Mutational analysis of a nanobody against ribonuclease Sa

A histidine, followed directly by a tyrosine, lay at the heart of the site studied on guanyl-specific ribonuclease Sa, a bacterial enzyme that cleaves RNA. The starting nanobody surrounded this pair with residues from its framework and its three binding loops, CDR1, CDR2 and CDR3. None of the binders was made or assayed, and all structures and effects on binding were computed.

Target sequence: MSLSSLPVEAQTAQRLIHAGGPFPYSKDGIVFGNRERLLPRHPRGYYREYTVQTPGSRDRGARRIVCGGQQATAPEACYYTDDHYASFRLIAQ

Starting nanobody: QVQLQESGGGLVQPGGSLRLSCAASGSPISLYETGWYRQPPGKQREWVATIDTDGGTYYADSVKGRFAISRDNAKNTVYLQMNDLKPEDTAVYYCNARPDGDFSWGQGTQVTVSS

Predicted starting complex, target first:
């Protein structure tokens, strides 16, 4: 699914990921373990997760981007979830 | 490692209520982001509700206004109060806790809503 088809908050989060921050939540950029193997398998430390802000909410909500790669600011692939890690869709580009 | 045990499922008529429990052992539940998920028959597991370490709660659209998640630190337990139950709420319900950017699954408890 293309980045432009995602909510504007997801597009903002993607820009911050490539910029290396600053991130709005303290848990942004932590390791995502992929224990359910919903994403392609890689060693622990390959994936990091980031909050996608939910409009009108003060908390983190259920929206996330998870990116994988050796450099956090140059990820090899990023995935979007709006259901708190229950399913993911690949972000094209 | 934290161990989770779900309970409180059962058979209930439409419009009824149930309270599910997610009892934790081995570690204080308050250290974890704890969520409920469900797997309806023949479908993929879907997210239901989450309570974060700061006590913030958020819900899937399909359950907003009907379900409430809460935590009792003294009992080391997270609850899901389910009201106004509908046949589409029929599923195995799982709780999880995320200790390290991941989550761990409980055993699940069956909820069946039918007349």
């Amino acid at each position: 699914m293309s980045l432009s088809s995602l909510p504007v908050e997801a597009q903002t989060a993607q820009r911050l990921i490539h910029a290396g921050g600053p991130f709005p939540y303290s848990k942004d950029g932590i390791v995502f373990g992929n224990r359910e193997r919903l994403l392609p398998r890689h060693p622990r430390g390959y994936y990091r997760e980031y909050t996608v802000q939910t409009p009108g909410s003060r908390d983190r909500g259920a929206r996330r981007i998870v990116c994988g790669g050796q450099q956090a600011t140059a990820p090899e692939a990023c995935y979007y979830t709006d259901d708190h890690y229950a399913s993911f869709r690949l972000i094209a580009q | 490692q934290v161990q989770l045990q779900e309970s409180g499922g059962g058979l209930v008529q439409p419009g009824g209520s149930l309270r599910l429990s997610c009892a934790a052992s081995g570690s204080p539940i308050s250290l974890y982001e704890t969520g409920w998920y469900r797997q309806p028959p023949g479908k993929q597991r879907e997210w239901v509700a989450t309570i974060d370490t700061d006590g913030g709660t958020y819900y899937a659209d399909s359950v907003k206004g009907r379900f409430a998640i809460s935590r009792d630190n003294a009992k080391n337990t997270v609850y899901l109060q389910m009201n106004d139950l509908k046949p589409e709420d029929t599923a195995v319900y799982y709780c999880n806790a995320r200790p390290d950017g991941d989550f761990s699954w409980g055993q699940g408890t069956q909820v069946t809503v039918s007349s």

Residues were numbered sequentially along each chain, without an antibody numbering scheme. Every mutation was made in the nanobody, and each candidate was compared with the parent sequence, meaning the best design up to that point.

(1) The mutation E33H replaced a CDR1 glutamate that formed a salt bridge with target Arg64 and both hydrogen-bonded to and rested against target His84. Predicted affinity fell. No reliable complex emerged, plausibly because histidine lacked the negative charge to pair with the arginine.

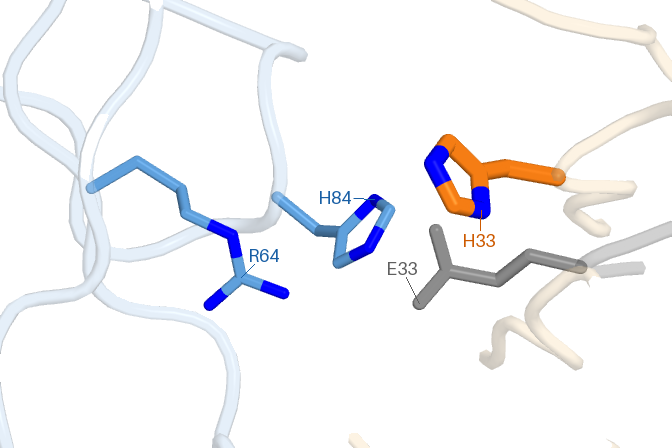
E33H is shown near target Arg64 and His84, with the old side chain in gray, the new one in orange and target residues in blue. Only one of the repeated predictions is pictured each time, with dashes for its possible hydrogen bonds; only those that persist from model to model count as bonds in the text.

(2) E33S put a small hydroxyl side chain in place of the same glutamate, the partner of target Arg64 and His84. This candidate was predicted to bind more weakly, and its placement was uncertain. Serine can form hydrogen bonds, but it probably offered neither the reach nor the charge needed here.

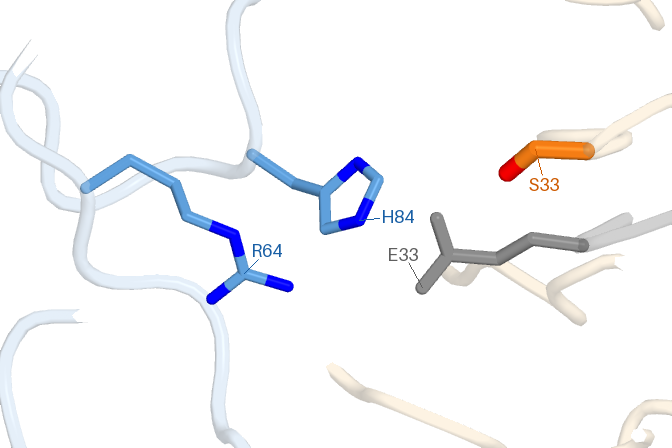
E33S is shown with target Arg64 and His84.

(3) In CDR3, R98F exchanged an arginine lying against target Tyr85 for an aromatic ring. Computed binding went down. The candidate had no dependable binding mode to inspect, but the result suggested that the arginine supplied more than a packing surface.

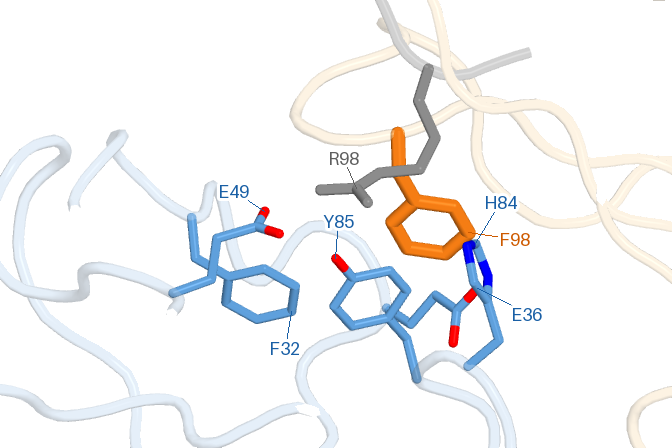
R98F is shown among target Phe32, Glu36, Glu49, His84 and Tyr85.

(4) D102A trimmed a CDR3 aspartate that hydrogen-bonded to the backbone of target Gly33, leaned on target Arg35 and formed a salt bridge with target Arg44. The mutation was expected to hurt, and it left the complex poorly defined. A methyl group presumably could not replace a carboxylate beside two arginines.

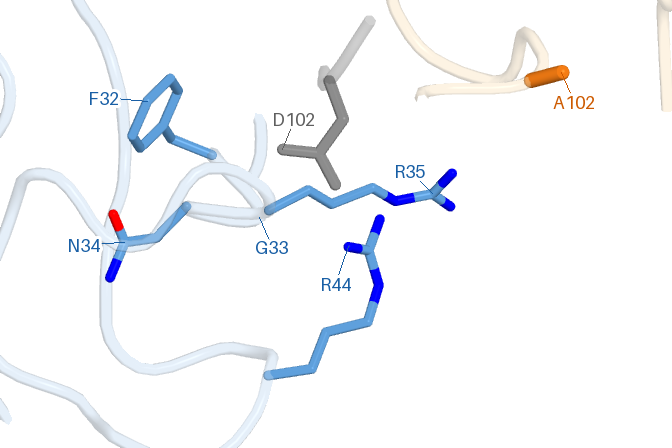
D102A, overlaid on the parent's pose, is shown with target Gly33, Arg35 and Arg44.

(5) D102R reversed the charge of that aspartate, which touched target Gly33, Arg35 and Arg44. Predicted affinity dropped. No convincing arrangement of the two proteins was found, consistent with repulsion between the new arginine and those of the target.

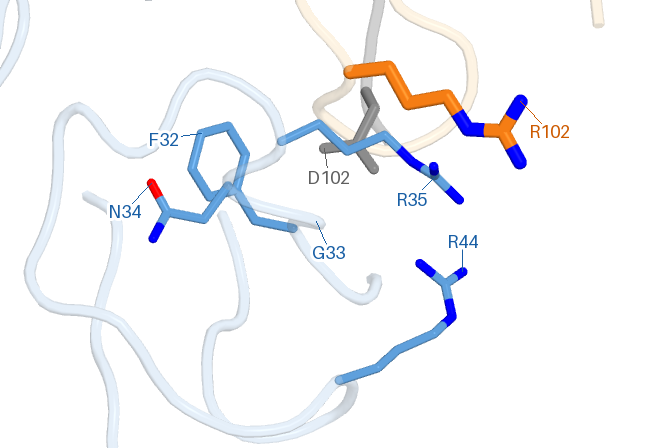
D102R is shown beside target Gly33, Arg35 and Arg44.

(6) G56P introduced proline at a CDR2 glycine that only grazed target Asp59. Computed binding went up sharply. The proline ring settled against Asp59, and nanobody Tyr58 gained a hydrogen bond to the backbone of target Gly61. Proline restricts backbone motion, so it may have steadied the loop as well as adding contact surface. This candidate became the parent sequence.

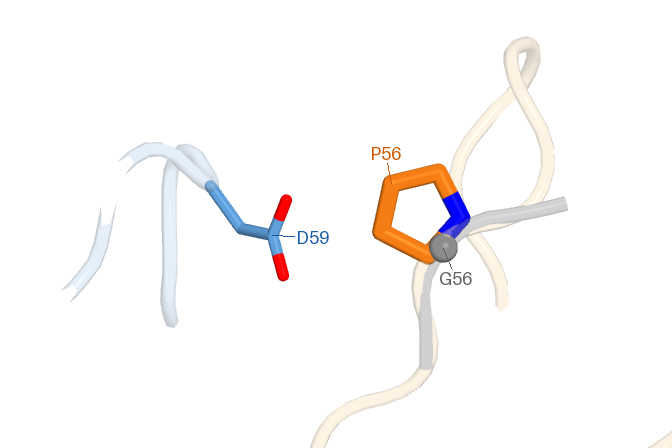
G56P is shown next to target Asp59.

(7) T57R changed the adjacent CDR2 threonine, which had no persistent contact with the target. The candidate was predicted to bind more tightly, and the mutation joined G56P in the parent sequence. Arg57 made no lasting contact either, but the interface shifted elsewhere. Nanobody Arg98 gained a salt bridge to target Glu49 and a hydrogen bond to target Tyr85, against which nanobody Phe103 now packed. Three contacts disappeared: nanobody Thr53 with target Lys27, Phe103 with target Arg35, and nanobody Trp105 with target Glu36. The benefit appeared to be indirect.

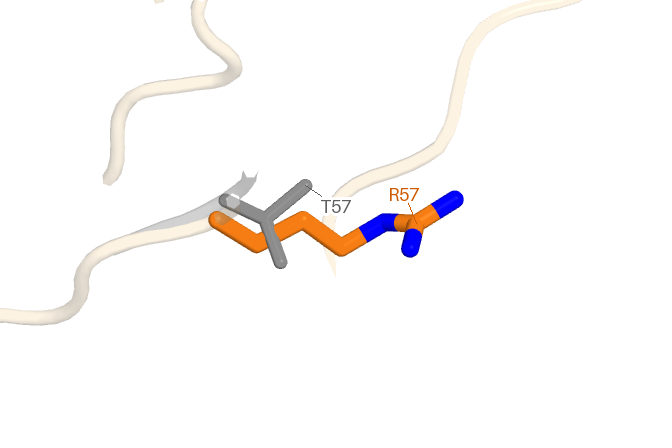
T57R is shown with no target residue close enough to be drawn.

(8) F103R placed a positive charge in CDR3 where phenylalanine had rested on target Glu36 and Tyr85. Predicted affinity fell steeply, and the nanobody could not be placed with confidence. Although a glutamate was available as a partner, arginine probably lost the ring's packing and brought its charge close to target Arg35.

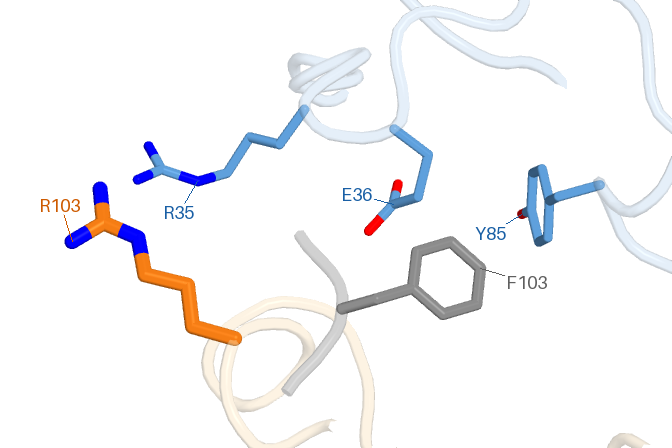
F103R, overlaid on the parent's pose, is shown with target Arg35, Glu36 and Tyr85.

(9) R98Y removed the arginine that now paired with target Glu49 and both hydrogen-bonded to and packed against target Tyr85. Computed binding went down markedly. The tyrosine lay against target His84 and Tyr85 and hydrogen-bonded to target Glu36, as did nanobody Asn96. However, Glu49 lost its partner and sat near the like charge of nanobody Glu33. Along CDR3, Asp100 traded its backbone hydrogen bond to target Arg44 for a salt bridge, Asp102 lost its bridge to Arg44, and Gly101 lost its backbone bond to target Gly33. Arg98 thus seemed to balance charge and help position the loop.

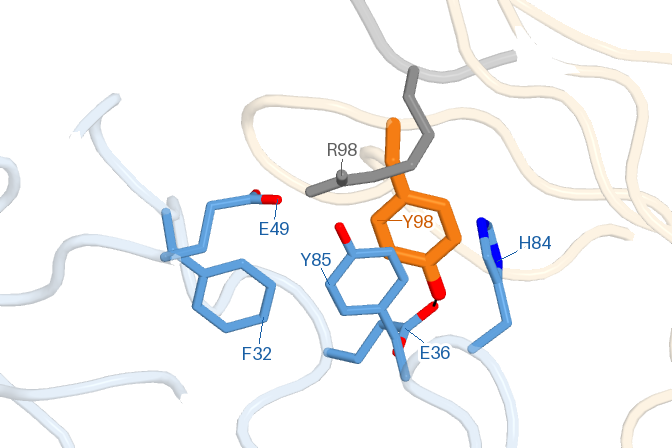
R98Y is shown among target Phe32, Glu36, Glu49, His84 and Tyr85.

(10) F103Y added a hydroxyl to the ring that contacted target Glu36 and Tyr85. The candidate was predicted to bind more weakly. Its ring lay against target Arg35 and Glu36 instead, nanobody Arg98 lost its polar links to target Glu49 and Tyr85, and nanobody Asp100 lost its backbone bond to target Arg44. Nanobody Arg45 and Trp105 regained contacts with Glu36, and Thr53 with target Lys27, but these apparently did not compensate for the displacement from Tyr85.

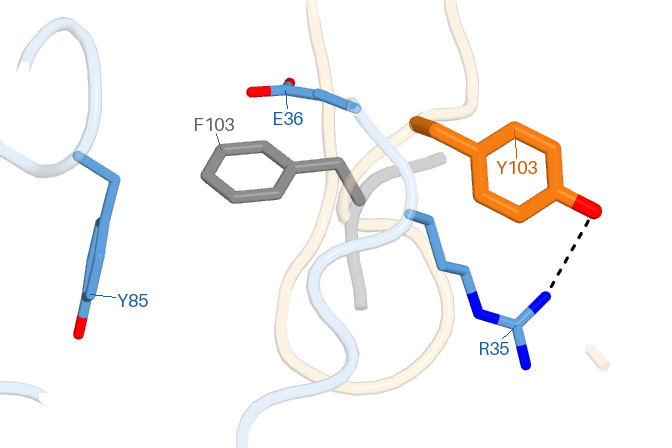
F103Y is shown with target Arg35, Glu36 and Tyr85.

(11) P99V replaced a CDR3 proline that made no consistent contact with the target. Predicted affinity rose, and the mutation was carried forward with G56P and T57R. Valine also stayed clear of the target, and the only gain was renewed packing of nanobody Trp105 on target Glu36. Releasing the proline's constraint may have let the loop settle better, although the contacts explained little.

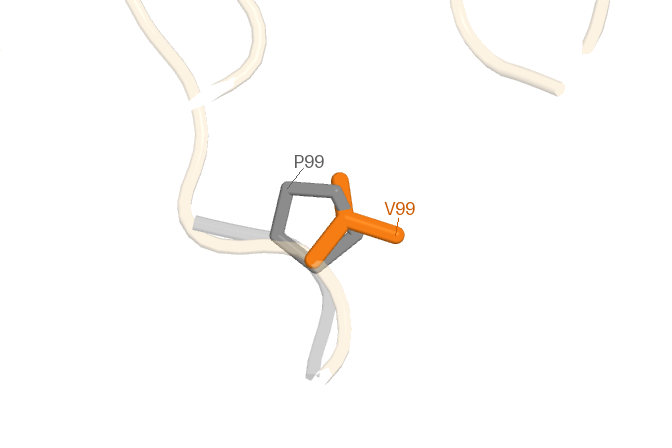
P99V is shown with no target residue within drawing range.

(12) G101K added a long, charged side chain to a CDR3 glycine whose backbone hydrogen-bonded to that of target Gly33. The mutation was expected to hurt severely, and no credible complex was obtained. Such a close approach of two backbones may have required glycine's small size or its access to unusual backbone angles.

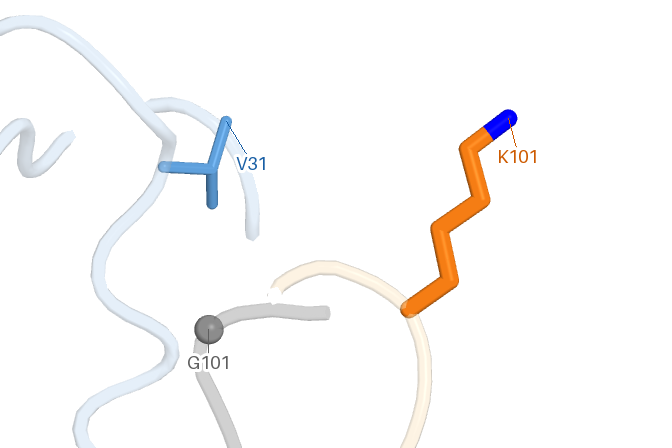
G101K, overlaid on the parent's pose, is shown near target Val31.

(13) D100G removed the side chain of a CDR3 aspartate that contacted target Arg44 through its backbone. Computed binding went down. The hydrogen bond survived, so the contacts gave no explanation. Two consecutive glycines may have loosened the loop, or the negative charge may have been useful near Arg44.

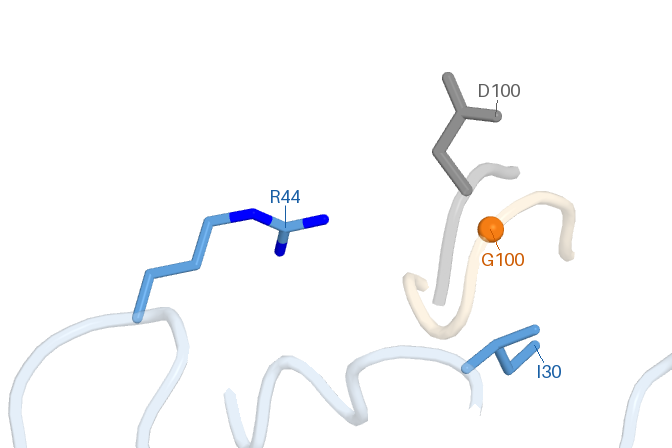
D100G is shown with target Ile30 and Arg44.

(14) D102E lengthened by one carbon the aspartate that lay against target Arg35 and paired with target Arg44. Predicted affinity declined. Glutamate kept the salt bridge but packed on Arg44 instead of Arg35, and nanobody Asp100 lost its backbone bond to Arg44. Length therefore seemed to matter in addition to charge.

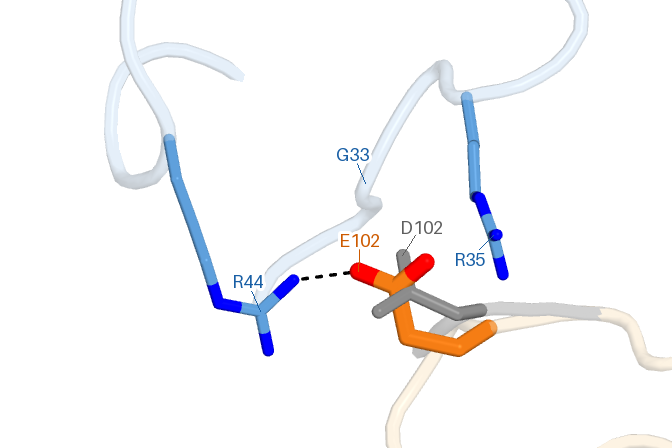
D102E is shown with target Gly33, Arg35 and Arg44.

(15) D102Y put an aromatic ring in place of the same aspartate, beside target Arg35 and Arg44. This candidate was predicted to bind much more weakly. Tyrosine touched both arginines and hydrogen-bonded to Arg44, but the salt bridge was gone, as was the backbone bond from nanobody Asp100. It probably combined excess bulk with the loss of a complementary charge.

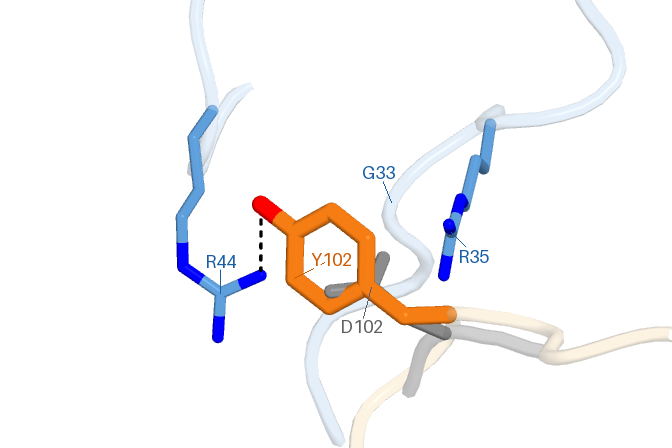
D102Y is shown beside target Gly33, Arg35 and Arg44.

(16) Y58D replaced a CDR2 tyrosine that covered target Asp59 and Gly61 and hydrogen-bonded to the backbone of target Arg60 and Gly61. Computed binding went down substantially. The aspartate found a hydrogen bond to the backbone of target Ala62 but sat close to Asp59, and nanobody Trp105 lost its packing on target Glu36. Repulsion between the aspartates and the loss of nonpolar surface were the likely causes.

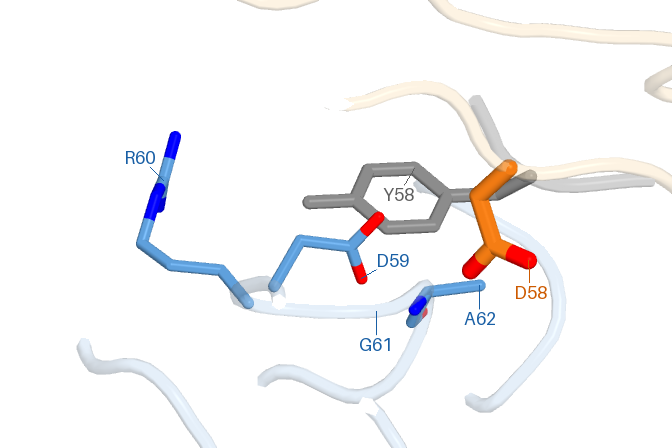
Y58D is shown with target Asp59, Arg60, Gly61 and Ala62.

(17) R98F was tried again, now in a parent sequence whose arginine engaged both Glu49 and Tyr85 of the target. Predicted affinity fell by a wide margin. Phenylalanine packed against target Phe32 and Tyr85, and new salt bridges linked nanobody Glu33 to target Lys27 and Arg60, and nanobody Asp52 to Arg60. As with tyrosine, a ring apparently could not make up for the arginine's polar interactions.

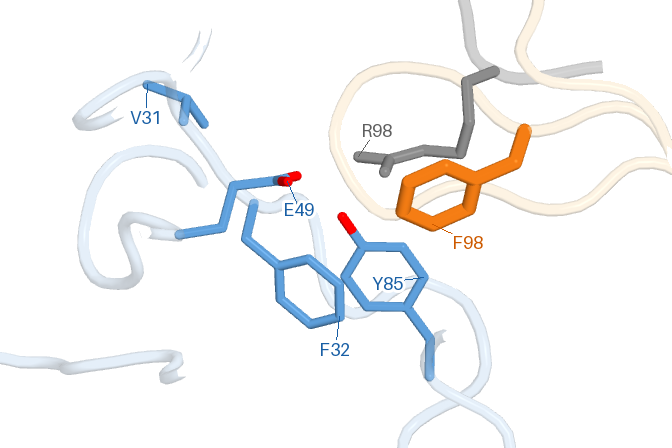
R98F is shown among target Val31, Phe32, Glu49 and Tyr85.

(18) E33R inverted the charge of the glutamate that bridged to target Arg64 and hydrogen-bonded to target His84. The mutation was expected to hurt greatly. As with histidine and serine, no trustworthy binding mode emerged. Arginine removed the salt bridge and was probably also repelled by target Lys27, Arg60 and Arg64.

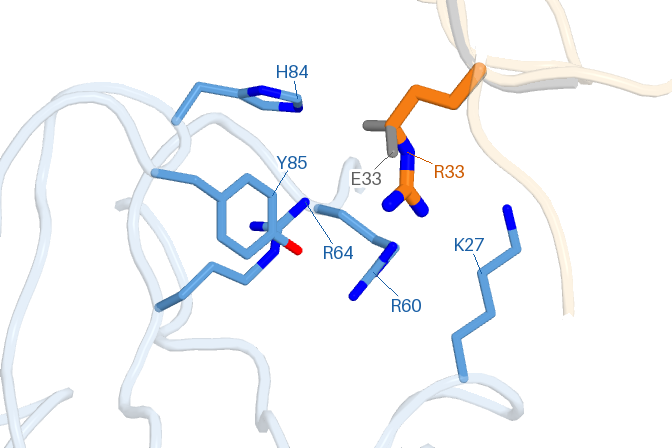
E33R, overlaid on the parent's pose, is shown with target Lys27, Arg60, Arg64, His84 and Tyr85.

(19) Y58I substituted a branched nonpolar side chain for the tyrosine that contacted target Asp59, Arg60 and Gly61. Computed binding was essentially unchanged, and the parent sequence was retained. Isoleucine packed on target Gly61 and Ala62 without the tyrosine's hydrogen bonds, and nanobody Glu33 lost its salt bridge to target Arg64. The new packing may have offset these losses, which suggested that uncharged bulk mattered more here than the hydroxyl.

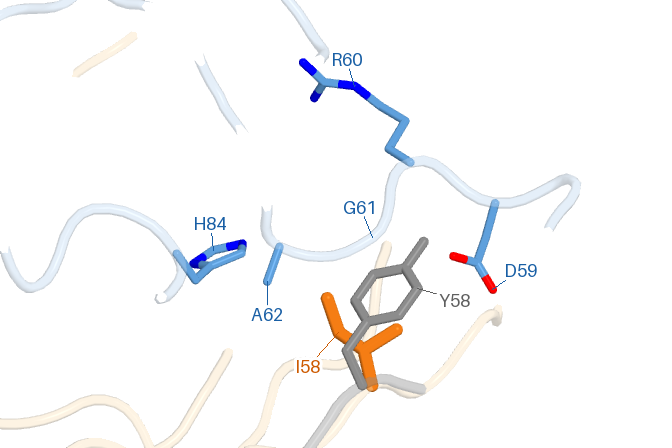
Y58I is shown with target Asp59, Arg60, Gly61, Ala62 and His84.

The best design overall carried G56P+T57R+P99V. Its interface was modelled with confidence, and it was predicted to bind far more tightly than the starting nanobody.

Final nanobody: QVQLQESGGGLVQPGGSLRLSCAASGSPISLYETGWYRQPPGKQREWVATIDTDGPRYYADSVKGRFAISRDNAKNTVYLQMNDLKPEDTAVYYCNARVDGDFSWGQGTQVTVSS

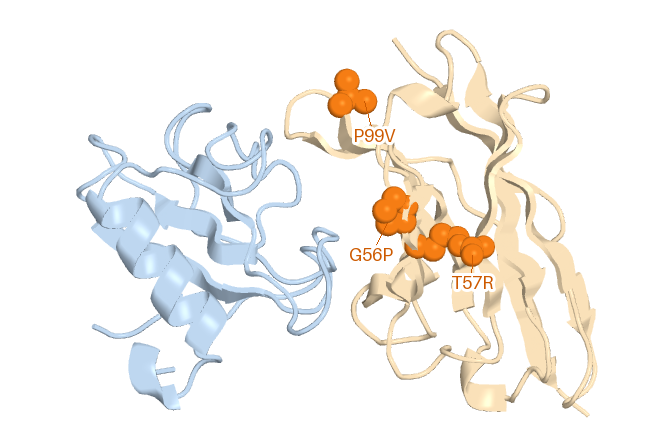
The final complex is shown with the target in pale blue, the nanobody in pale orange and the side chains that differ from the start as orange spheres.

The predictions favored a binder that enclosed target His84 and Tyr85 and complemented the charges around them. Nanobody Glu33, Tyr37, Trp47 and Thr50 surrounded His84, although only Glu33 was varied. Three positions each preferred their original charged residue to every alternative tried: glutamate at 33 for target Arg64 and His84, arginine at 98 for target Glu49 and Tyr85, and a short aspartate at 102 for target Arg35 and Arg44. CDR3 also did best with aspartate at 100, glycine at 101 against the backbone of target Gly33, and phenylalanine at 103 against target Glu36 and Tyr85. In CDR2, the target loop from Asp59 to Ala62 was best met by proline at 56 and a bulky uncharged residue, tyrosine or isoleucine, at 58.

The models disfavored positive charge at nanobody positions 33 and 101 to 103, negative charge at 58, and aromatic rings at 98 or 102, even when these made new contacts. The predicted gains came instead from proline at 56, arginine at 57 and valine at 99, all at positions that had previously touched the target little or not at all.